The target is a nucleotidyltransferase family protein from an unclassified Xanthobacter, possibly a single domain of it: MIDKIREAVRFWAASQPLVSEVWLFGSRAKGVSRPGSDVDLAIVISASGEGVRLAFWIENADRWKAELSRQLGLDVSVNHLDWSRSVGIVAEAVRKDGQRLYLRAGD

The starting design is an 82-residue minibinder: MTKLERIFLVSVEVAKLSDEDLEQVRDAAYKVVNGEEPENEEAVELLRKALSIFNGGSPKVTDTDVQFIILMVELVMDKRLQ

Predicted starting complex, target first:
Amino acid sequence: MIDKIREAVRFWAASQPLVSEVWLFGSRAKGVSRPGSDVDLAIVISASGEGVRLAFWIENADRWKAELSRQLGLDVSVNHLDWSRSVGIVAEAVRKDGQRLYLRAGD
Amino acid sequence: MTKLERIFLVSVEVAKLSDEDLEQVRDAAYKVVNGEEPENEEAVELLRKALSIFNGGSPKVTDTDVQFIILMVELVMDKRLQ
């Protein structure tokens, strides 16, 4: 299942030029998911400026959720991950149990 | 009012909160996103105020809206640590 999720995420992320990383976290990353569990994704954005990255996420999150949910056939949770921040519930969850599904090649 | 203007207004209101209120609002919002019931009534009221500002009084509040409030609270908390 995670391999299927990784392939769909890689395919999707290649078409999203400012998406630099996608991480899986939550129950599926911990290996304790049920059949119907959400796919918890954390998305890192490469734009300059913390406020710009947050604005880019909020403008796209619903579309990204719909696109990824359609490609996977599962409910997807889209979360913002910003490594420049020292405070973050999502960053803490990713550090504990996250698996990186996508890393954009260097430009 | 545009979405960008609402984002700015909610940032102003969140920036007024104490460190304790920021943490309590974040914890309440995180429970809401996970389908749990937050127990701190004051935190829920602060969260409701922030959501009202962000969604322009729309009756429909989405999980993305609540996630955004978490991220705004975390942004303010992070700035205070610098």
């Amino acid at each position: 299942m995670i391999d299927k999720i990784r392939e769909a995420v890689r395919f999707w992320a290649a078409s999203q030029p400012l998406v630099s990383e996608v991480w899986l976290f939550g129950s599926r990353a911990k290996g304790v998911s049920r059949p119907g569990s959400d796919v918890d994704l954390a998305i890192v954005i490469s734009a300059s400026g913390e406020g710009v990255r947050l604005a880019f996420w909020i403008e796209n999150a619903d579309r990204w959720k719909a696109e990824l949910s359609r490609q996977l056939g599962l409910d997807v949770s889209v979360n913002h991950l910003d490594w420049s921040r020292s405070v973050g519930i999502v960053a803490e969850a990713v550090r504990k149990d996250g698996q990186r599904l996508y890393l954009r090649a260097g430009d | 009012m545009t979405k960008l203007e609402r984002i700015f207004l909610v940032s102003v209101e969140v920036a007024k909160l104490s460190d304790e209120d920021l943490e309590q609002v974040r914890d309440a919002a995180y429970k809401v996103v996970n389908g749990e019931e937050p127990e701190n009534e004051e935190a829920v009221e602060l969260l409701r105020k922030a959501l009202s500002i962000f969604n322009g009084g729309s009756p429909k509040v989405t999980d993305t809206d609540v996630q955004f409030i978490i991220l705004m609270v975390e942004l303010v908390m992070d700035k205070r640590l610098q």

The site comprises a target helix bearing Leu54, Trp57, Ile58 and Asp62, a strand from Ser77 to His80, and a loop running from Arg85 into Ile89. The binder engages it mainly through helix 4. All structures and binding effects described here come from computation, not measurement. Each step mutates the current lead, initially the starting design.

Step 1 changes Glu74 to Ala and Lys79 to Arg in binder helix 4. Glu74 rests against target Val87 and Gly88 and hydrogen-bonds to the Ile89 backbone, while Lys79 forms a salt bridge with target Glu50. The predicted effect is strongly negative, and the binder cannot be placed with confidence. Because Arg preserves the charge at 79, losing the glutamate is the likelier cause, though neither mutation is isolated.

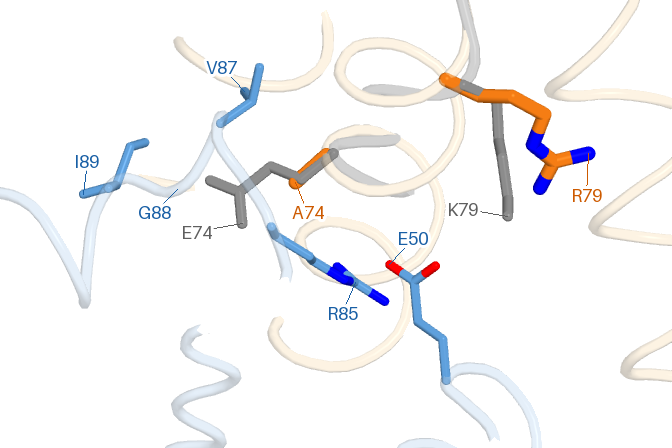
Glu74 to Ala and Lys79 to Arg are overlaid on the earlier pose, with old side chains gray, new ones orange, and target Glu50, Arg85 and Val87 to Ile89 blue. These views use one predicted model apiece and draw its polar contacts as dashes; the description keeps to bonds found in a majority of the models.

Step 2 changes Val33 to Gln in helix 2 and Leu75 to Ile in helix 4. Val33 has no stable target contact, and Leu75 lies against target Glu50 and Arg85. The predicted effect is positive, and this variant becomes the current lead. Ile75 keeps both partners, Gln33 grazes target Asn79, and binder Gln67 gains a hydrogen bond to the target His80 backbone. Binder Asp78 no longer sits near target Glu50, which may relieve repulsion, although hydrogen bonds to the target loop are lost. Neither mutation can be credited alone.

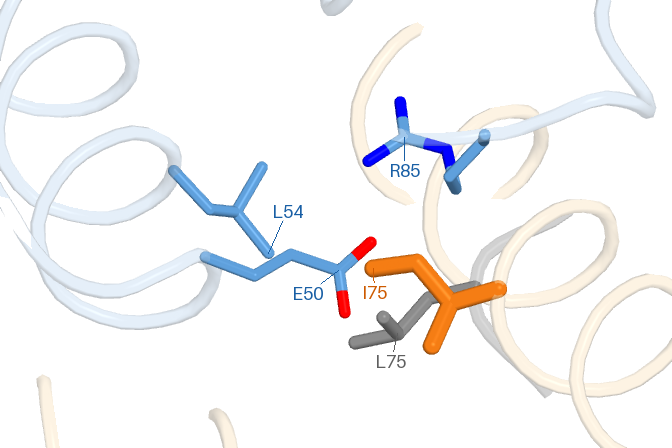
Leu75 to Ile is shown with target Glu50, Leu54 and Arg85.

In step 3, Gln67 to Asn shortens a helix 4 residue that contacts target Trp57 and Asn79 and hydrogen-bonds to the backbones of Val78 and His80. The result is a strongly negative predicted effect. Asn67 bonds to Asn79 and His80 but no longer to Val78. Reduced reach may matter, but the contacts do not explain so large a penalty.

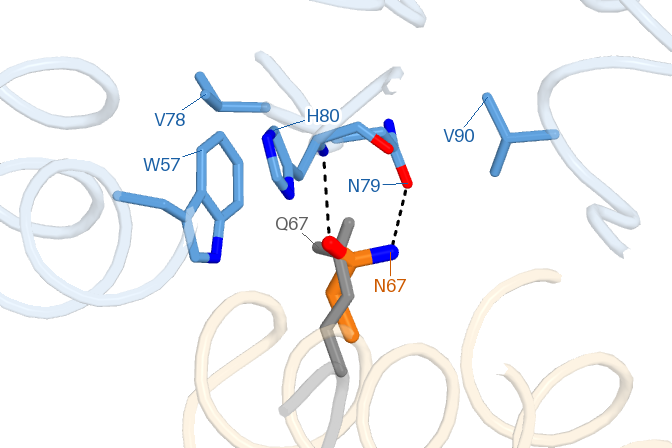
Gln67 to Asn is shown with target Trp57, Val78, Asn79 and His80.

Step 4 combines Gln67 to Asn, at that same strand contact, with Thr62 to Arg in a binder loop, where Thr62 only brushes target Asp62. Here the predicted effect is negative. Arg62 forms a salt bridge with Asp62, and Asn67 hydrogen-bonds to target Trp57, Asn79 and His80. The penalty is smaller than with Asn67 alone, suggesting that the new charge pair partly compensates.

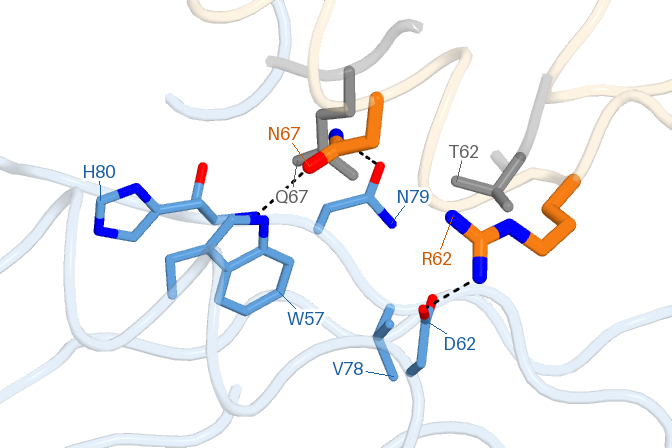
Gln67 to Asn and Thr62 to Arg appear with target Trp57, Asp62 and Val78 to His80.

Step 5 changes Asn34 to Lys, at a helix 2 position with no persistent target contact. The predicted effect is neutral, and the current lead stands. Lys34 also finds no steady partner, which probably explains why the added charge matters little.

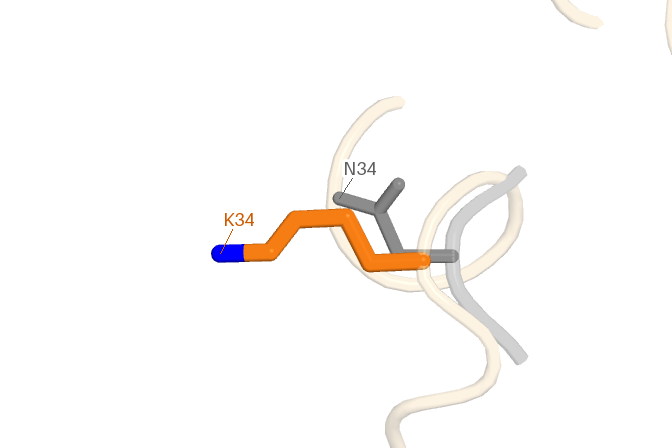
Asn34 to Lys is shown, with no target residue near enough to draw.

Step 6 changes Leu71 to Val and Glu74 to Gln, both in helix 4. Leu71 contacts target Leu54, Trp57 and His80, and Glu74 holds the target Ile89 backbone. The pair has a strongly negative predicted effect and yields no reliable binding mode. A neutral amide may be a poorer backbone partner than a carboxylate, but this step cannot separate that from the smaller side chain at 71.

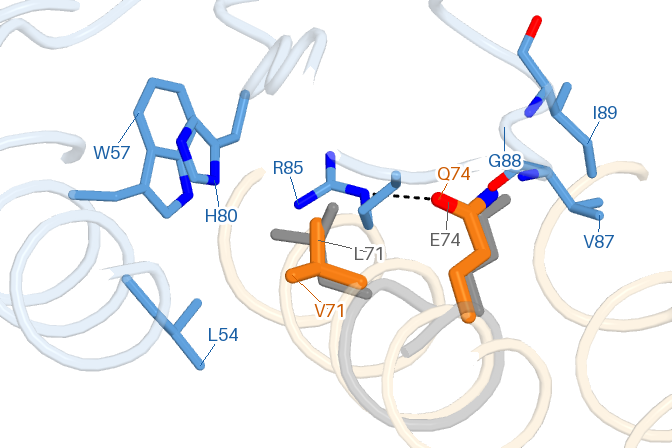
Leu71 to Val and Glu74 to Gln appear with target Leu54, Trp57, His80 and Val87 to Ile89.

Step 7 makes the adjacent mutations Gln67 to Val and Phe68 to Tyr. Gln67 bonds to the target strand, and Phe68 sits against target Leu54 and Ile58. The predicted effect is negative. Val67 retains only target Trp57, while Tyr68 trades Leu54 for Trp57 and hydrogen-bonds to the Ile58 backbone. Binder Thr64 also loses its bond to target Asp62, and binder Ile75 its packing. Either the missing amide or the more polar ring could be responsible.

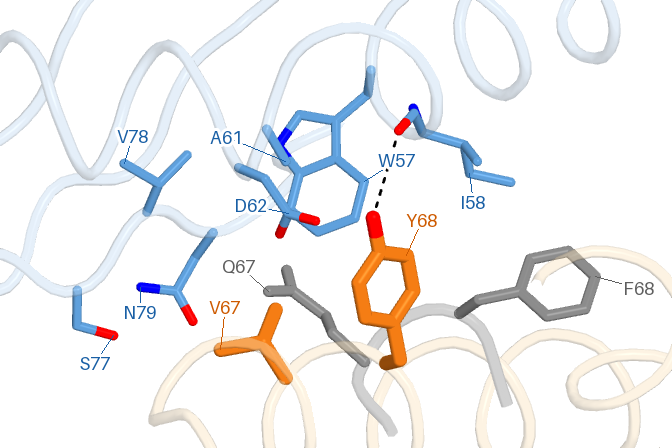
Gln67 to Val and Phe68 to Tyr appear with target Trp57, Ile58, Asp62 and Ser77 to Asn79.

In step 8, Thr64 to Asn alters a helix 4 residue that touches target Trp57 and hydrogen-bonds to Asp62. The prediction is essentially unchanged, and the mutation is not kept. Asn64 preserves both interactions and adds target Ala61, so either small polar residue appears adequate.

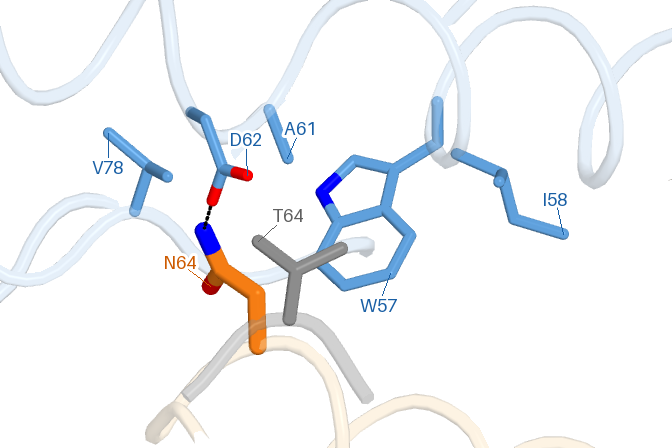
Thr64 to Asn is shown with target Trp57, Ala61 and Asp62.

Step 9 changes only Glu74 to Phe, at the contact with target Val87, Gly88 and Ile89. Its predicted effect is strongly negative, with no dependable placement of the binder. Position 74 alone accounts for this result. A phenyl ring cannot replace the backbone hydrogen bond and may also crowd the loop.

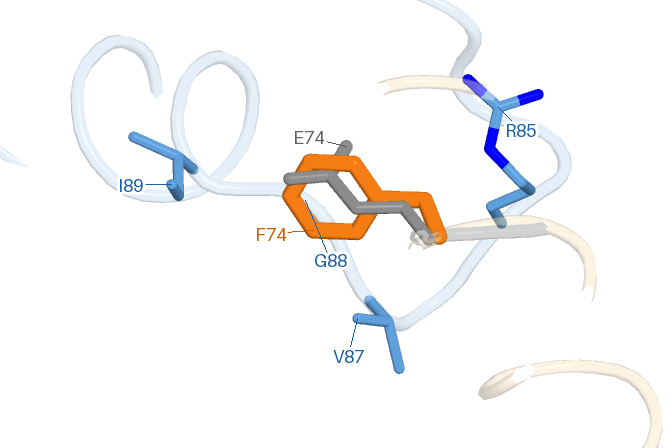
Glu74 to Phe is overlaid on the earlier pose beside target Arg85 and Val87 to Ile89.

Step 10 changes Leu71 to Tyr and Glu74 to Asp, replacing the residues that meet target Leu54, Trp57 and His80 and the target loop, respectively. A strongly negative predicted effect follows, and the modelled complex is uncertain. Asp keeps the charge but may fall short of the backbone, while Tyr may be too bulky. Either could suffice.

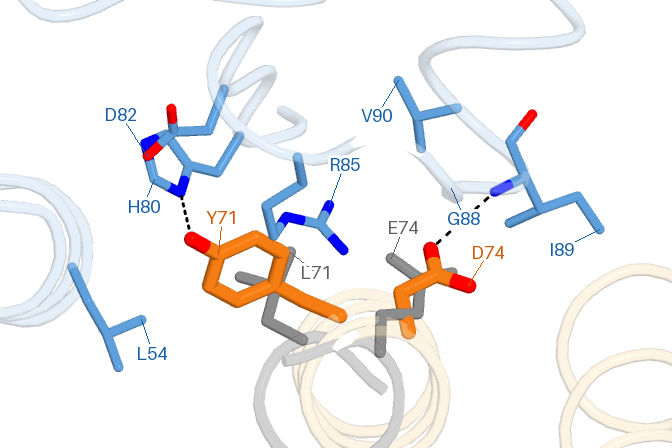
Leu71 to Tyr and Glu74 to Asp appear with target Leu54, His80, Arg85, Gly88 and Ile89.

Step 11 pairs Ile7 to Arg in helix 1 with Leu71 to Val. Ile7 touches target Ile58, and Leu71 spans target Leu54, Trp57 and His80. The predicted effect is positive, and both mutations enter the current lead. Arg7 still lies against Ile58, presumably through its aliphatic stem, while Val71 keeps only His80. Binder Leu4 gains target Ala55 and binder Gln33 bonds to target Asn79, although binder Gln67 loses its backbone bonds. A small resettling of the binder may underlie the gain, which cannot be assigned to either mutation. The tolerance of Val71 here points to Gln74 as the main liability in step 6.

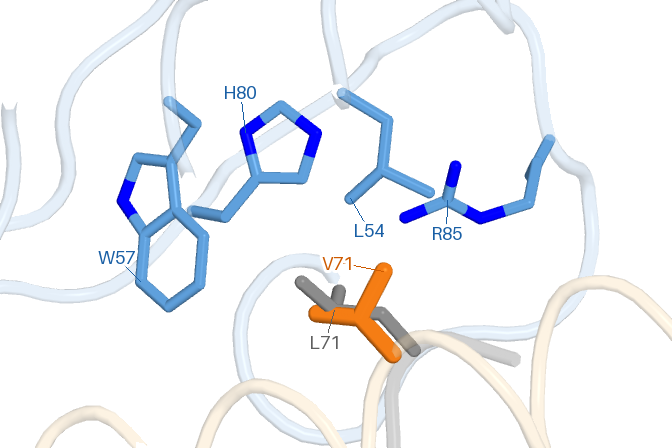
Leu71 to Val is shown with target Leu54, Trp57, His80 and Arg85.

Step 12 changes Glu74 to Lys and Leu81 to Lys. Glu74 bonds to the target Ile89 backbone, and Leu81, near the end of helix 4, lightly contacts target Ser86 and Val87. The predicted effect is strongly negative, and no trustworthy complex emerges. Charge reversal at 74 is the likelier cause, since lysine's ammonium group cannot accept a hydrogen bond from a backbone NH.

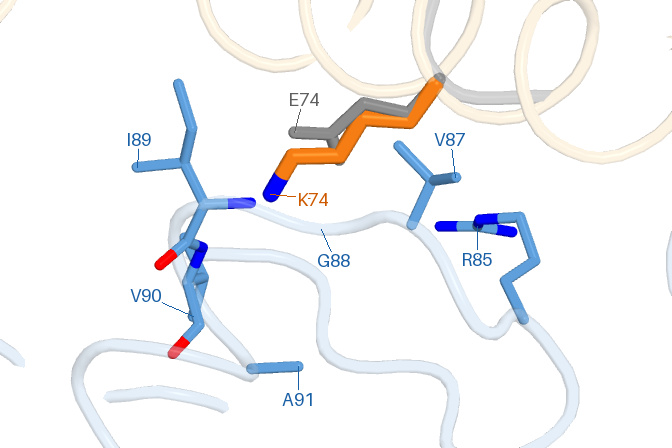
Glu74 to Lys is overlaid on the earlier pose beside target Arg85 and Val87 to Ala91.

In step 13, Tyr30 to Trp enlarges a helix 2 aromatic residue that rests on target Ile89. This mutation has a positive predicted effect and is carried forward. Trp30 keeps Ile89 and also reaches target Phe25 and Val90, while binder Gln67 regains its bond to the target His80 backbone. The larger ring probably covers this hydrophobic patch more completely.

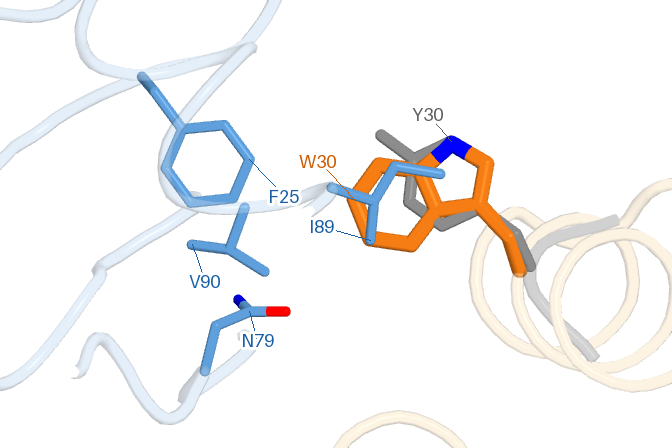
Tyr30 to Trp is shown with target Phe25, Asn79, Ile89 and Val90.

Step 14 applies Asn34 to Lys to the updated lead, in which Asn34 still lacks a stable target contact. The predicted effect is again neutral, and Asn is retained. Lys34 makes no lasting contact either, consistent with a position outside the interface.

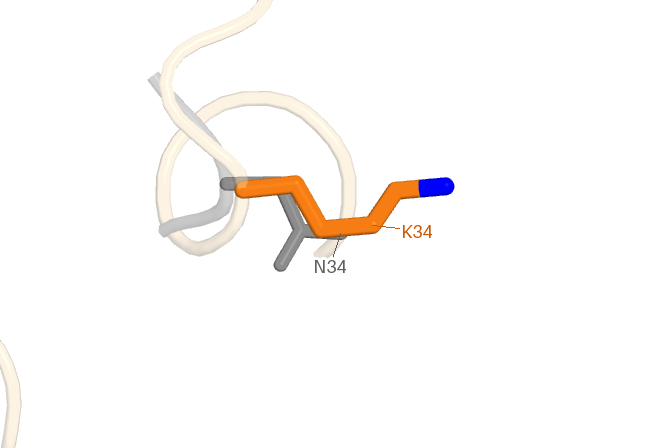
Asn34 to Lys appears alone, with no target residue in drawing range.

Step 15 changes Thr64 to Ala and Met72 to Arg in helix 4. Thr64 now contacts target Ala61 and hydrogen-bonds to Asp62, whereas Met72 just reaches target Leu54. Together they have a strongly negative predicted effect. Ala64 only skims the target helix, Arg72 remains marginal, and binder Leu4, Arg26 and Ile75 lose contacts. The missing Asp62 bond, which Asn64 preserves in step 8, is a plausible cause, but a charge near Leu54 may contribute.

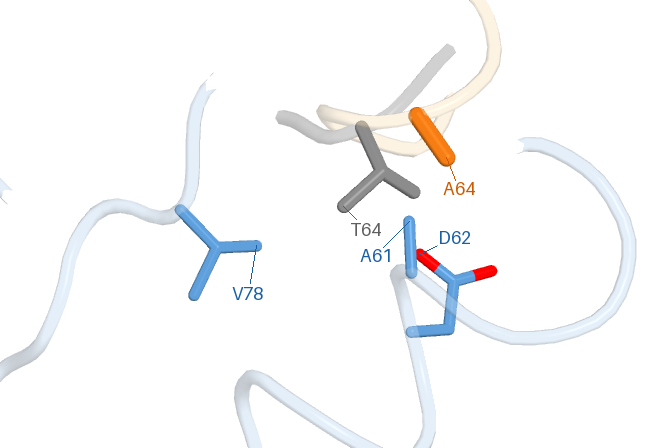
Thr64 to Ala is shown with target Ala61, Asp62 and Val78.

Step 16 changes Arg26 to Met in helix 2 and Phe68 to Arg. Arg26 leans on target Ile89, and Phe68 on target Leu54 and Ile58. The predicted effect is strongly negative. Met26 keeps Ile89, but Arg68 gives up the phenyl ring's packing to contact target Trp57, bond to the Ile58 backbone and form a salt bridge with Asp62. Binder Gln67 exchanges its bonds to target Asn79 and His80 for one to Ser77. The new polar contacts seemingly do not repay the lost hydrophobic packing, although Met26 may share the blame.

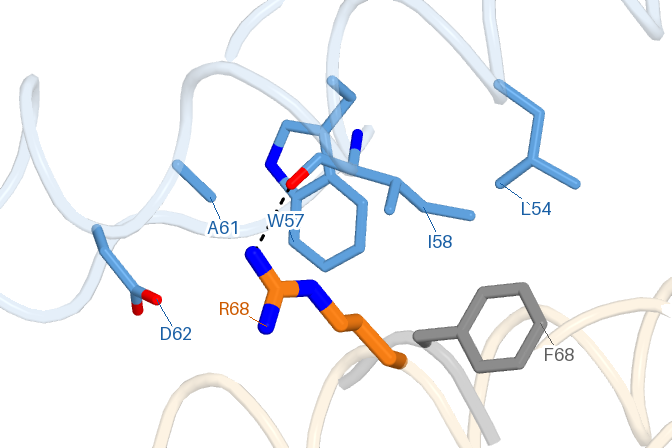
Phe68 to Arg is shown with target Leu54, Trp57, Ile58 and Asp62.

The best design overall, from step 13, carries Ile7 to Arg, Tyr30 to Trp, Val33 to Gln, Leu71 to Val and Leu75 to Ile. Their combined predicted effect is strongly positive relative to the start, and the interface is modelled with confidence.

Its sequence is: MTKLERRFLVSVEVAKLSDEDLEQVRDAAWKVQNGEEPENEEAVELLRKALSIFNGGSPKVTDTDVQFIIVMVEIVMDKRLQ

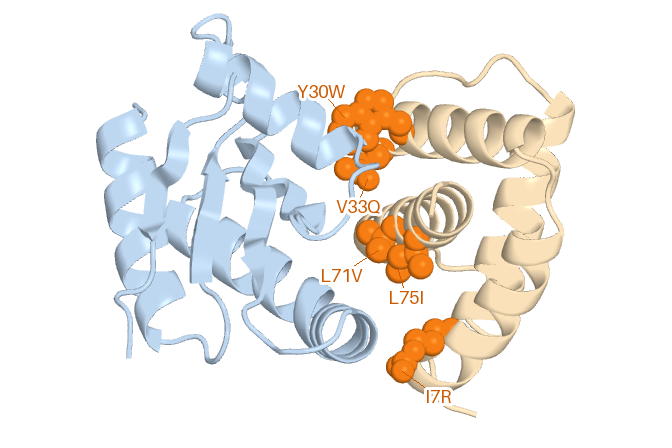
The final complex shows the target in pale blue, the binder in pale orange, and side chains that differ from the start as orange spheres.

Against this target, the predictions favor a glutamate at binder position 74, bonded to the target Ile89 backbone. Every variant replacing it fares far worse, though only Phe is tested alone. They also favor hydrophobic aromatics, with Trp30 over target Phe25, Ile89 and Val90, and Phe68 on target Leu54 and Ile58. The preferred polar contacts are Gln67 along the target strand and a small hydrogen-bond donor at 64 facing target Asp62. Branched aliphatic residues suit 71 and 75, although Val71 and Ile75 improve the prediction only as tested alongside Arg7 and Gln33, respectively. Binder Asp78 bonds to target Ser86 in the model but is never varied, while Lys at 34 adds nothing. The predictions argue against replacing Glu74 or shortening Gln67 and, less firmly because the evidence comes from paired mutations, against removing the donor at 64 or making 68 polar or charged.